The starting design was a 93-residue minibinder set against a mostly helical patch of an isochorismatase-like domain-containing protein from Pseudomonadota. Every complex described here was modeled, and every binding outcome is a prediction drawn from those models, not a measurement.

Target sequence: MKKALIVIDVQNDYFANGAFEQANAETVCANIVAQIRTAKADGDLVVLVQHIFDDVNAPLFAKDSQGAQLHQDILAVASDCPVVIKAHANSFLNTTLESVLAEFAITHLQLCGMMTQNCVTHTAIAKEAEKYTVSVLGDACAAPTQMVHQIALAALADRVAVI

Starting binder: RKKLKLFIIELSEEEIVALILEDEDGETLKEVKFDIEVFKDIDPDDEEDVLYHARAIVQILYSVAQGEEYDESKYDVEVYLYMGGEIRKYNLN

Here is the predicted structure of the unmutated complex.
Amino acid sequence: MKKALIVIDVQNDYFANGAFEQANAETVCANIVAQIRTAKADGDLVVLVQHIFDDVNAPLFAKDSQGAQLHQDILAVASDCPVVIKAHANSFLNTTLESVLAEFAITHLQLCGMMTQNCVTHTAIAKEAEKYTVSVLGDACAAPTQMVHQIALAALADRVAVI
Amino acid sequence: RKKLKLFIIELSEEEIVALILEDEDGETLKEVKFDIEVFKDIDPDDEEDVLYHARAIVQILYSVAQGEEYDESKYDVEVYLYMGGEIRKYNLN
Repeated sequence: MKKALIVIDVQNDYFANGAFEQANAETVCANIVAQIRTAKADGDLVVLVQHIFDDVNAPLFAKDSQGAQLHQDILAVASDCPVVIKAHANSFLNTTLESVLAEFAITHLQLCGMMTQNCVTHTAIAKEAEKYTVSVLGDACAAPTQMVHQIALAALADRVAVI
Repeated sequence: RKKLKLFIIELSEEEIVALILEDEDGETLKEVKFDIEVFKDIDPDDEEDVLYHARAIVQILYSVAQGEEYDESKYDVEVYLYMGGEIRKYNLN
């Protein structure tokens, strides 16, 4: 069993003073940091996913913006980890994610990050994800509201493990 | 454009909310239930708040049910909110 922790879109636009602050973003970020520390202690792969829109005027995650940068607390514990850049909700689509996972012979994915209902969901249910055993770490995910977060987890629960 | 119906149903006696997405033929694409405490902060008199949450719900339920990304340009969605003993209808698109 070879596990990878996939840390999805923990970027400054999802935090205070960003374009689209998520509910409990700082608390969730702390939980994600704890998951990264655990994954590293267990010898698991950690992959950071960064969403960038190739338009400097995009309202969210604009290319070259401060908002598109990975959160400093993530970089503090994971600056040595691979970063996969994406432009779609599905983290596999037109990215290096699948080749990175294959390099380490990964069989199990643990997903965390933002947003629960969007990039986390679409990565978890992607066709490319079907060859892995996938789990979503619910307390390490964030959405714009707690309600959207809980609905997304409930909808995922019959497709993937929600821990 | 195809049609979808989203039902948001408060079941106060059971203290749950049911979410049901149906296709135009009345077939259930996805149904989920969760604790009413999670849902109680929606203001049914604030249409913008209702539509904001309904858009997210349709995206979630459709994507999980179909295994594919929701493309809102292909659908007209009617939203039925059963809350506080009242039925309200909204058009998402």

Binder strand residues L19 and F34 and helix residues I57 and I60 surrounded target I151, while binder V32 lay against target A154 and A155. Binder V38, F39, I42 and H53 gathered around target M147. Binder K30 formed a salt bridge with target D158, and binder V64 met target A155 and R159. Elsewhere, binder Q59 hydrogen-bonded to target N118, and binder E69 rested on target H122.

## Mutant 1: V64→Y

Swapping V64→Y in the binder's helix gave a far poorer predicted binder. The valine had fitted against target A155 and R159, with a hydrogen bond from its backbone to R159. The tyrosine mutant could not be placed reliably on the target, so its contacts are unknown. A large ring probably did not fit where a small branched side chain had sat. The starting design remained the baseline.

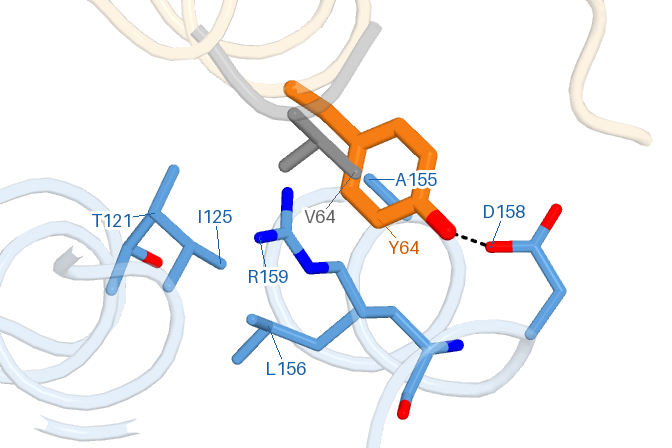
V64→Y near target I125, A155, D158 and R159, with the old side chain in gray, the new one in orange and target residues in blue. These views use one predicted model apiece and draw its polar contacts as dashes; only those that persist from model to model count as bonds in the text.

## Mutant 2: K74→E and Y80→F

The predicted effect of K74→E with Y80→F was neutral. One swap reversed a charge in a binder loop and the other removed a hydroxyl from the fourth strand, but neither position held a lasting contact with the target before or after. Neither swap was kept.

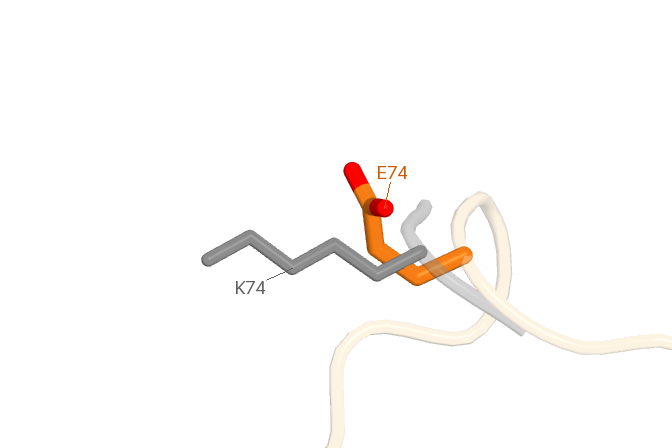
K74→E, with no target residue near enough to draw.

## Mutant 3: V38→N

V38→N, in a binder loop, was predicted to be helpful. Valine had touched target M147 and Q150, whereas asparagine touched only Q150. A polar amide may suit a spot beside a glutamine better than a hydrocarbon does, although no new hydrogen bond appeared to support that reading. This mutant became the baseline.

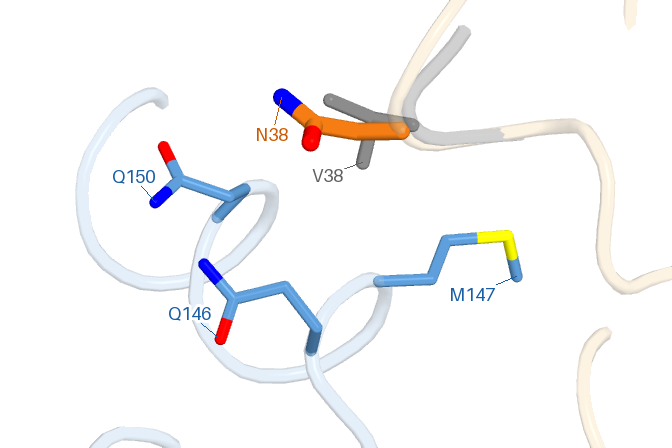
V38→N beside target Q146, M147 and Q150.

## Mutant 4: H53→F

With H53→F, the design was neither a better nor a poorer predicted binder. Histidine at this binder helix position had reached only target M147, and phenylalanine extended the contact to target T145 and V148. Covering more surface was apparently not enough in itself, and the baseline kept its histidine.

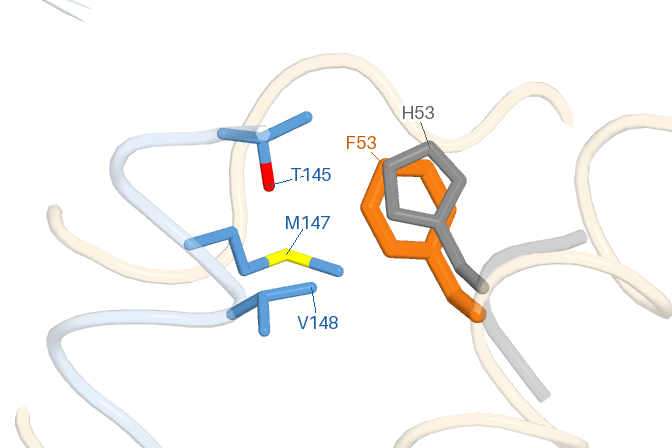
H53→F facing target T145, M147 and V148.

## Mutant 5: H53→Y

H53→Y had a positive predicted effect. Like phenylalanine, tyrosine added target T145 and V148 to the histidine's contact with M147. The two aromatic side chains differ only by a hydroxyl, so that group was the likely source of the advantage, perhaps because it suited the polar T145. No hydrogen bond from it was seen in this model, however. The swap was carried forward.

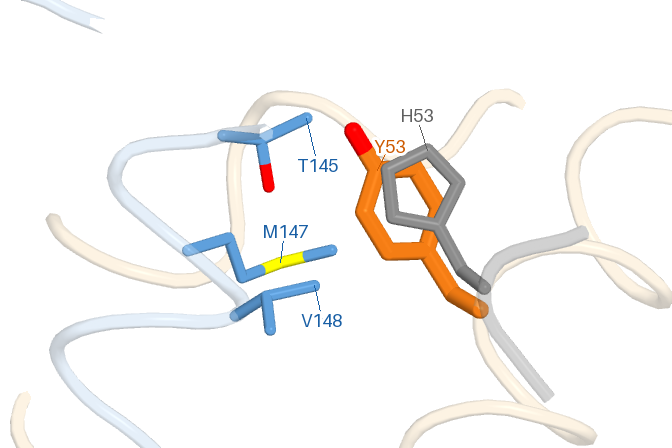
H53→Y facing target T145, M147 and V148.

## Mutant 6: F34→L and G67→S

Together, F34→L and G67→S made a better predicted binder. On the binder's third strand, leucine preserved the phenylalanine's contact with target I151 using less bulk. In the loop after the binder's helix, glycine had only grazed target I125, whereas serine hydrogen-bonded to target R159. An easier hydrophobic fit, the new bond or both could have been responsible, and this mutant did not separate them. Both swaps joined the baseline.

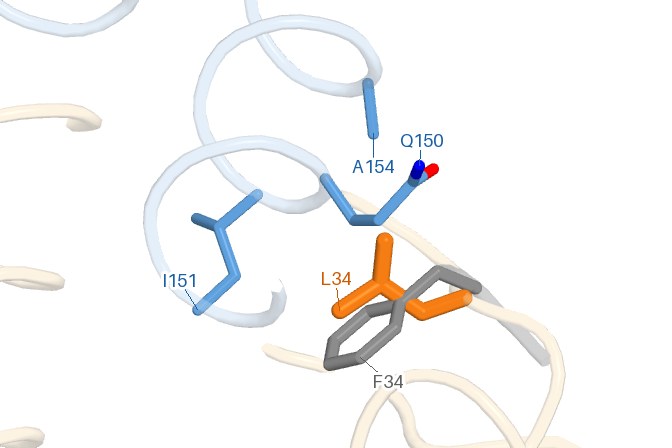
F34→L next to target Q150, I151 and A154.

## Mutant 7: L34→K and Y53→K

The pair L34→K and Y53→K was predicted to be very harmful. Binder position 34 traded its contact with target I151 for one with A154, and position 53 lost target T145 and V148, retaining only M147. Binder F39 also came away from target M147. New contacts from binder I36 to target M147, and hydrogen bonds from binder E37 to target Q150, did not compensate.

Placing charged groups against a largely nonpolar surface was the likely cost, since they must give up water without gaining a countercharge. The share of each lysine is unknown, and both were dropped.

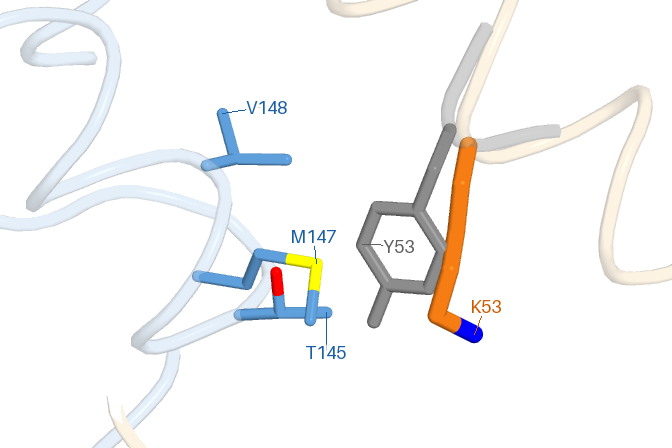
Y53→K with target T145, M147 and V148.

## Mutant 8: S12→P

S12→P was predicted to be harmless but brought no gain. Neither serine nor proline engaged the target steadily from this binder loop, which seemed to tolerate proline's restricted backbone. The baseline stayed as it was.

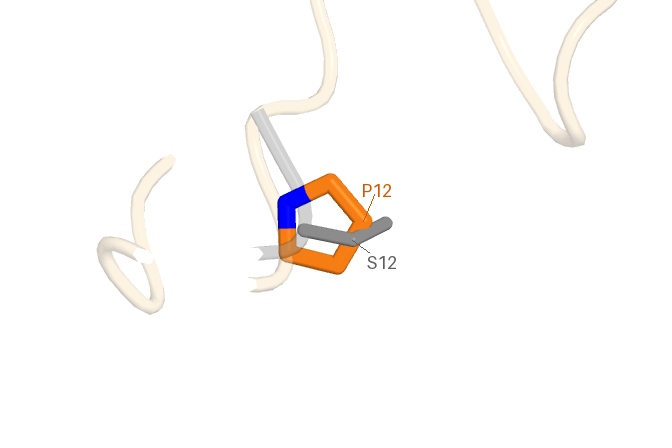
S12→P, with no target residue within drawing distance.

## Mutant 9: Y80→F

On its own, Y80→F left predicted binding about where it had been. This binder strand position had no stable target contact with or without its hydroxyl, in agreement with mutant 2. The tyrosine was retained.

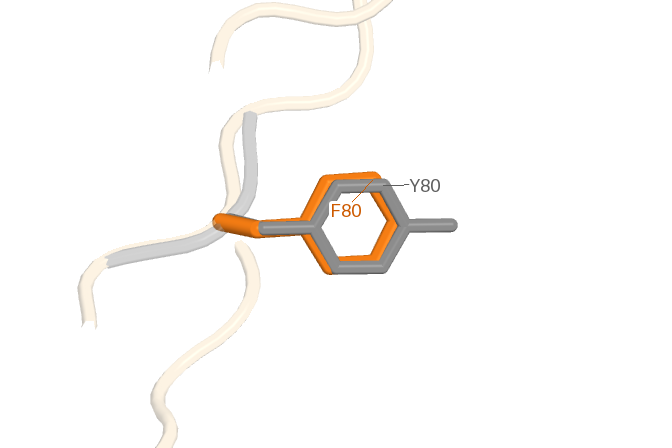
Y80→F, shown without target residues because none lies close by.

## Mutant 10: E68→R

The charge reversal E68→R had a neutral predicted effect. Glutamate and arginine each only brushed target H122 from this binder loop, probably too lightly for the sign of the charge to matter. The swap was not adopted.

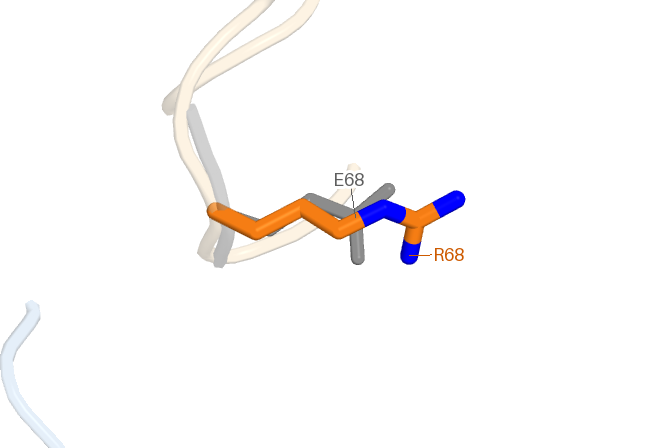
E68→R, with no target residue close enough to be included.

## Mutant 11: F39→D

F39→D yielded about as good a predicted binder as the baseline. Phenylalanine in this binder loop had leaned on target M147, and aspartate made no lasting contact. Meanwhile, binder Y53 gained a hydrogen bond to target T145. That bond may have offset the loss, or the ring may have been dispensable because other binder residues also covered M147. The baseline kept F39.

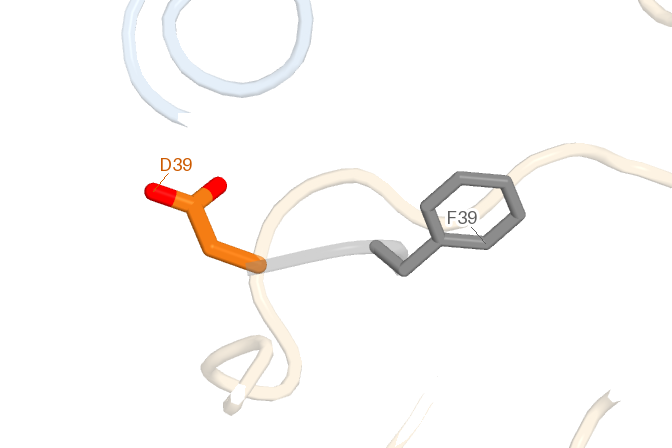
F39→D, with the old binder laid onto the new pose and no target residue near enough to draw.

## Mutant 12: I42→F

The predicted effect of I42→F was positive. Both side chains touched target M147 from a binder loop, but an aromatic face often pairs well with methionine's polarizable sulfur and may have covered it better. The hydrogen bond from binder Y53 to target T145 appeared here too. It may have contributed, though it had come with no net gain in mutant 11. F42 was carried into the new baseline.

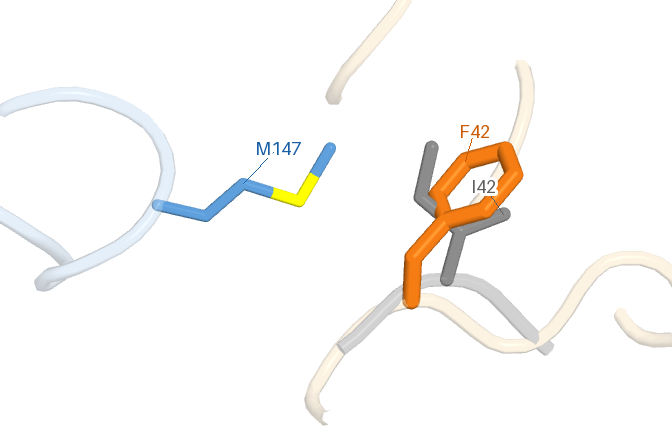
I42→F beside target M147.

## Mutant 13: E69→P

E69→P made no appreciable difference to predicted binding. Proline sat against target H122 as the glutamate had, which suggests that this binder loop contact did not depend on a negative charge. The baseline was unchanged.

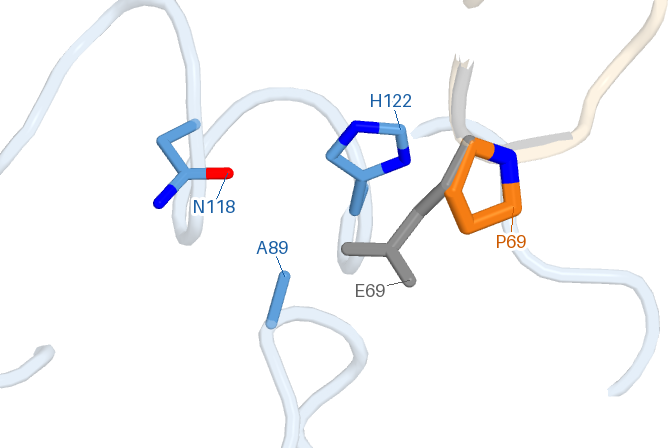
E69→P near target A89, N118 and H122.

## Mutant 14: L11→K and S67→G

Combining L11→K with S67→G was predicted to be harmless, with no benefit either. Position 11, on the binder's first strand, had no steady hold on the target in either form. Returning binder position 67 to glycine exchanged the hydrogen bond to target R159 for a glancing touch on target I125. The lack of a penalty hints that F34→L mattered more in mutant 6, although the accompanying lysine prevents a clean comparison. Neither swap was kept.

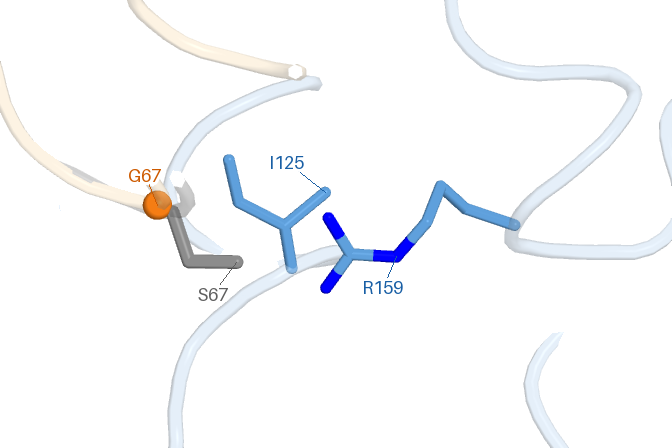
S67→G near target I125 and R159.

## Mutant 15: E69→H

For E69→H, the predicted effect was neutral. Histidine maintained the contact with target H122, as proline had. Such different side chains faring alike suggests that the target asked little of this binder position, and the glutamate stayed.

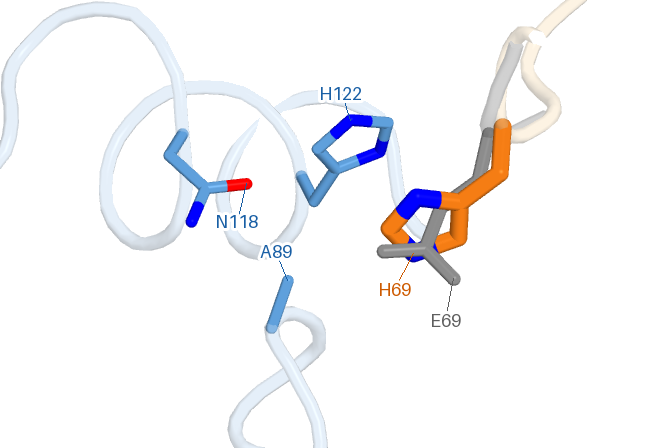
E69→H near target A89, N118 and H122.

## Mutant 16: Q59→N and S67→I

The mutant carrying Q59→N and S67→I was a comparable predicted binder to the baseline. By this stage, binder helix residue Q59 only skimmed target N118, and the shorter asparagine lost even that. Isoleucine at binder position 67 replaced the hydrogen bond to target R159 with nonpolar contact against target I125 and R159. These changes were perhaps each small, or they may have canceled. Neither was carried forward.

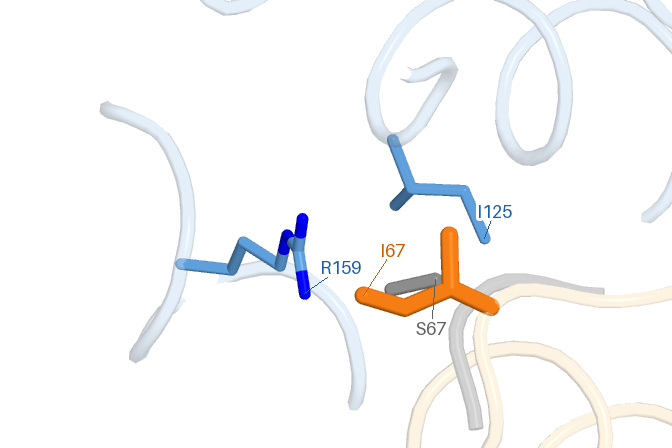
S67→I alongside target I125 and R159.

## Mutant 17: Y53→L and S67→Y

Y53→L with S67→Y had little net predicted effect. Leucine in the binder's helix still met target M147, but gave up the contacts with target T145 and V148 and the hydrogen bond to T145. Tyrosine at binder position 67 kept a hydrogen bond to target R159 while also lying against it and target I125.

Binder V64 gained side-on contact with target R159 as well, and binder K30 came close to that arginine's like charge. Gains around position 67 may have balanced losses at 53, but neither swap was tested alone. The baseline stood.

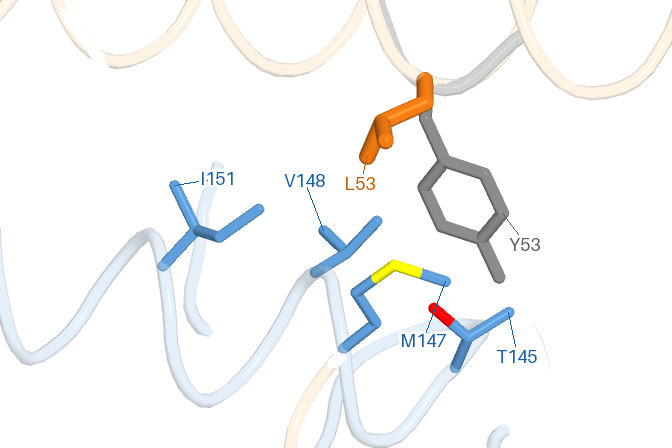
Y53→L among target T145, M147, V148 and I151.

## Mutant 18: K30→H

K30→H, on the binder's third strand, was predicted to be neither helpful nor harmful. Lysine had formed a salt bridge with target D158, touched target A155 and hydrogen-bonded to its backbone. Histidine instead rested against D158 and hydrogen-bonded to it. Binder S63 also gained a hydrogen bond to target H122, and binder V64 settled against target R159. These contacts may have made up for the lost ones. The lysine was retained.

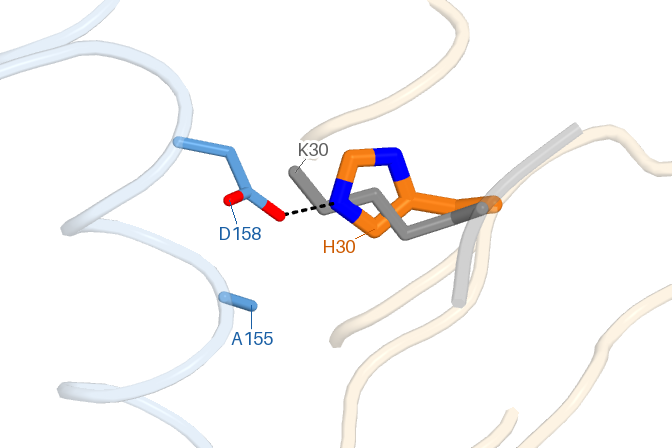
K30→H next to target A155 and D158.

## The resulting design

Mutant 12 was the best design overall and a far better predicted binder than the start, with a confidently modeled interface. It carried F34→L, V38→N, I42→F, H53→Y and G67→S.

Final binder: RKKLKLFIIELSEEEIVALILEDEDGETLKEVKLDIENFKDFDPDDEEDVLYYARAIVQILYSVAQSEEYDESKYDVEVYLYMGGEIRKYNLN

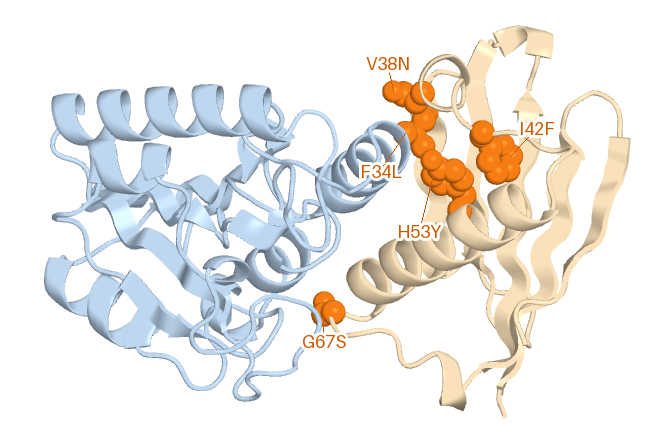
The whole final complex, with the target in pale blue, the binder in pale orange and the side chains that differ from the start as orange spheres.

## What this target wants from a binder

The predictions favored a hydrophobic cradle around the target helix bearing M147, I151 and A155. Binder L19, L34, I57 and I60 enclosed target I151, while binder V32 and V64 covered target A155. Of these, only positions 34 and 64 were varied, so the case for the others rests on their contacts. Around target M147, the models preferred phenylalanine at binder position 42 and tyrosine at 53, whose hydroxyl could reach target T145. Beside target Q150, they preferred asparagine to valine at binder position 38.

The polar edge was more forgiving. Lysine or histidine at binder position 30 could partner target D158, and binder positions 39 and 67 to 69 accepted quite different side chains. Swaps away from the interface brought no predicted gain.

The predictions argued most strongly against a bulky ring at binder position 64 and against lysines placed together at 34 and 53. They favored a compact nonpolar side chain at 64, a hydrophobic one at 34 and aromatic cover for target M147, with charges left at the rim.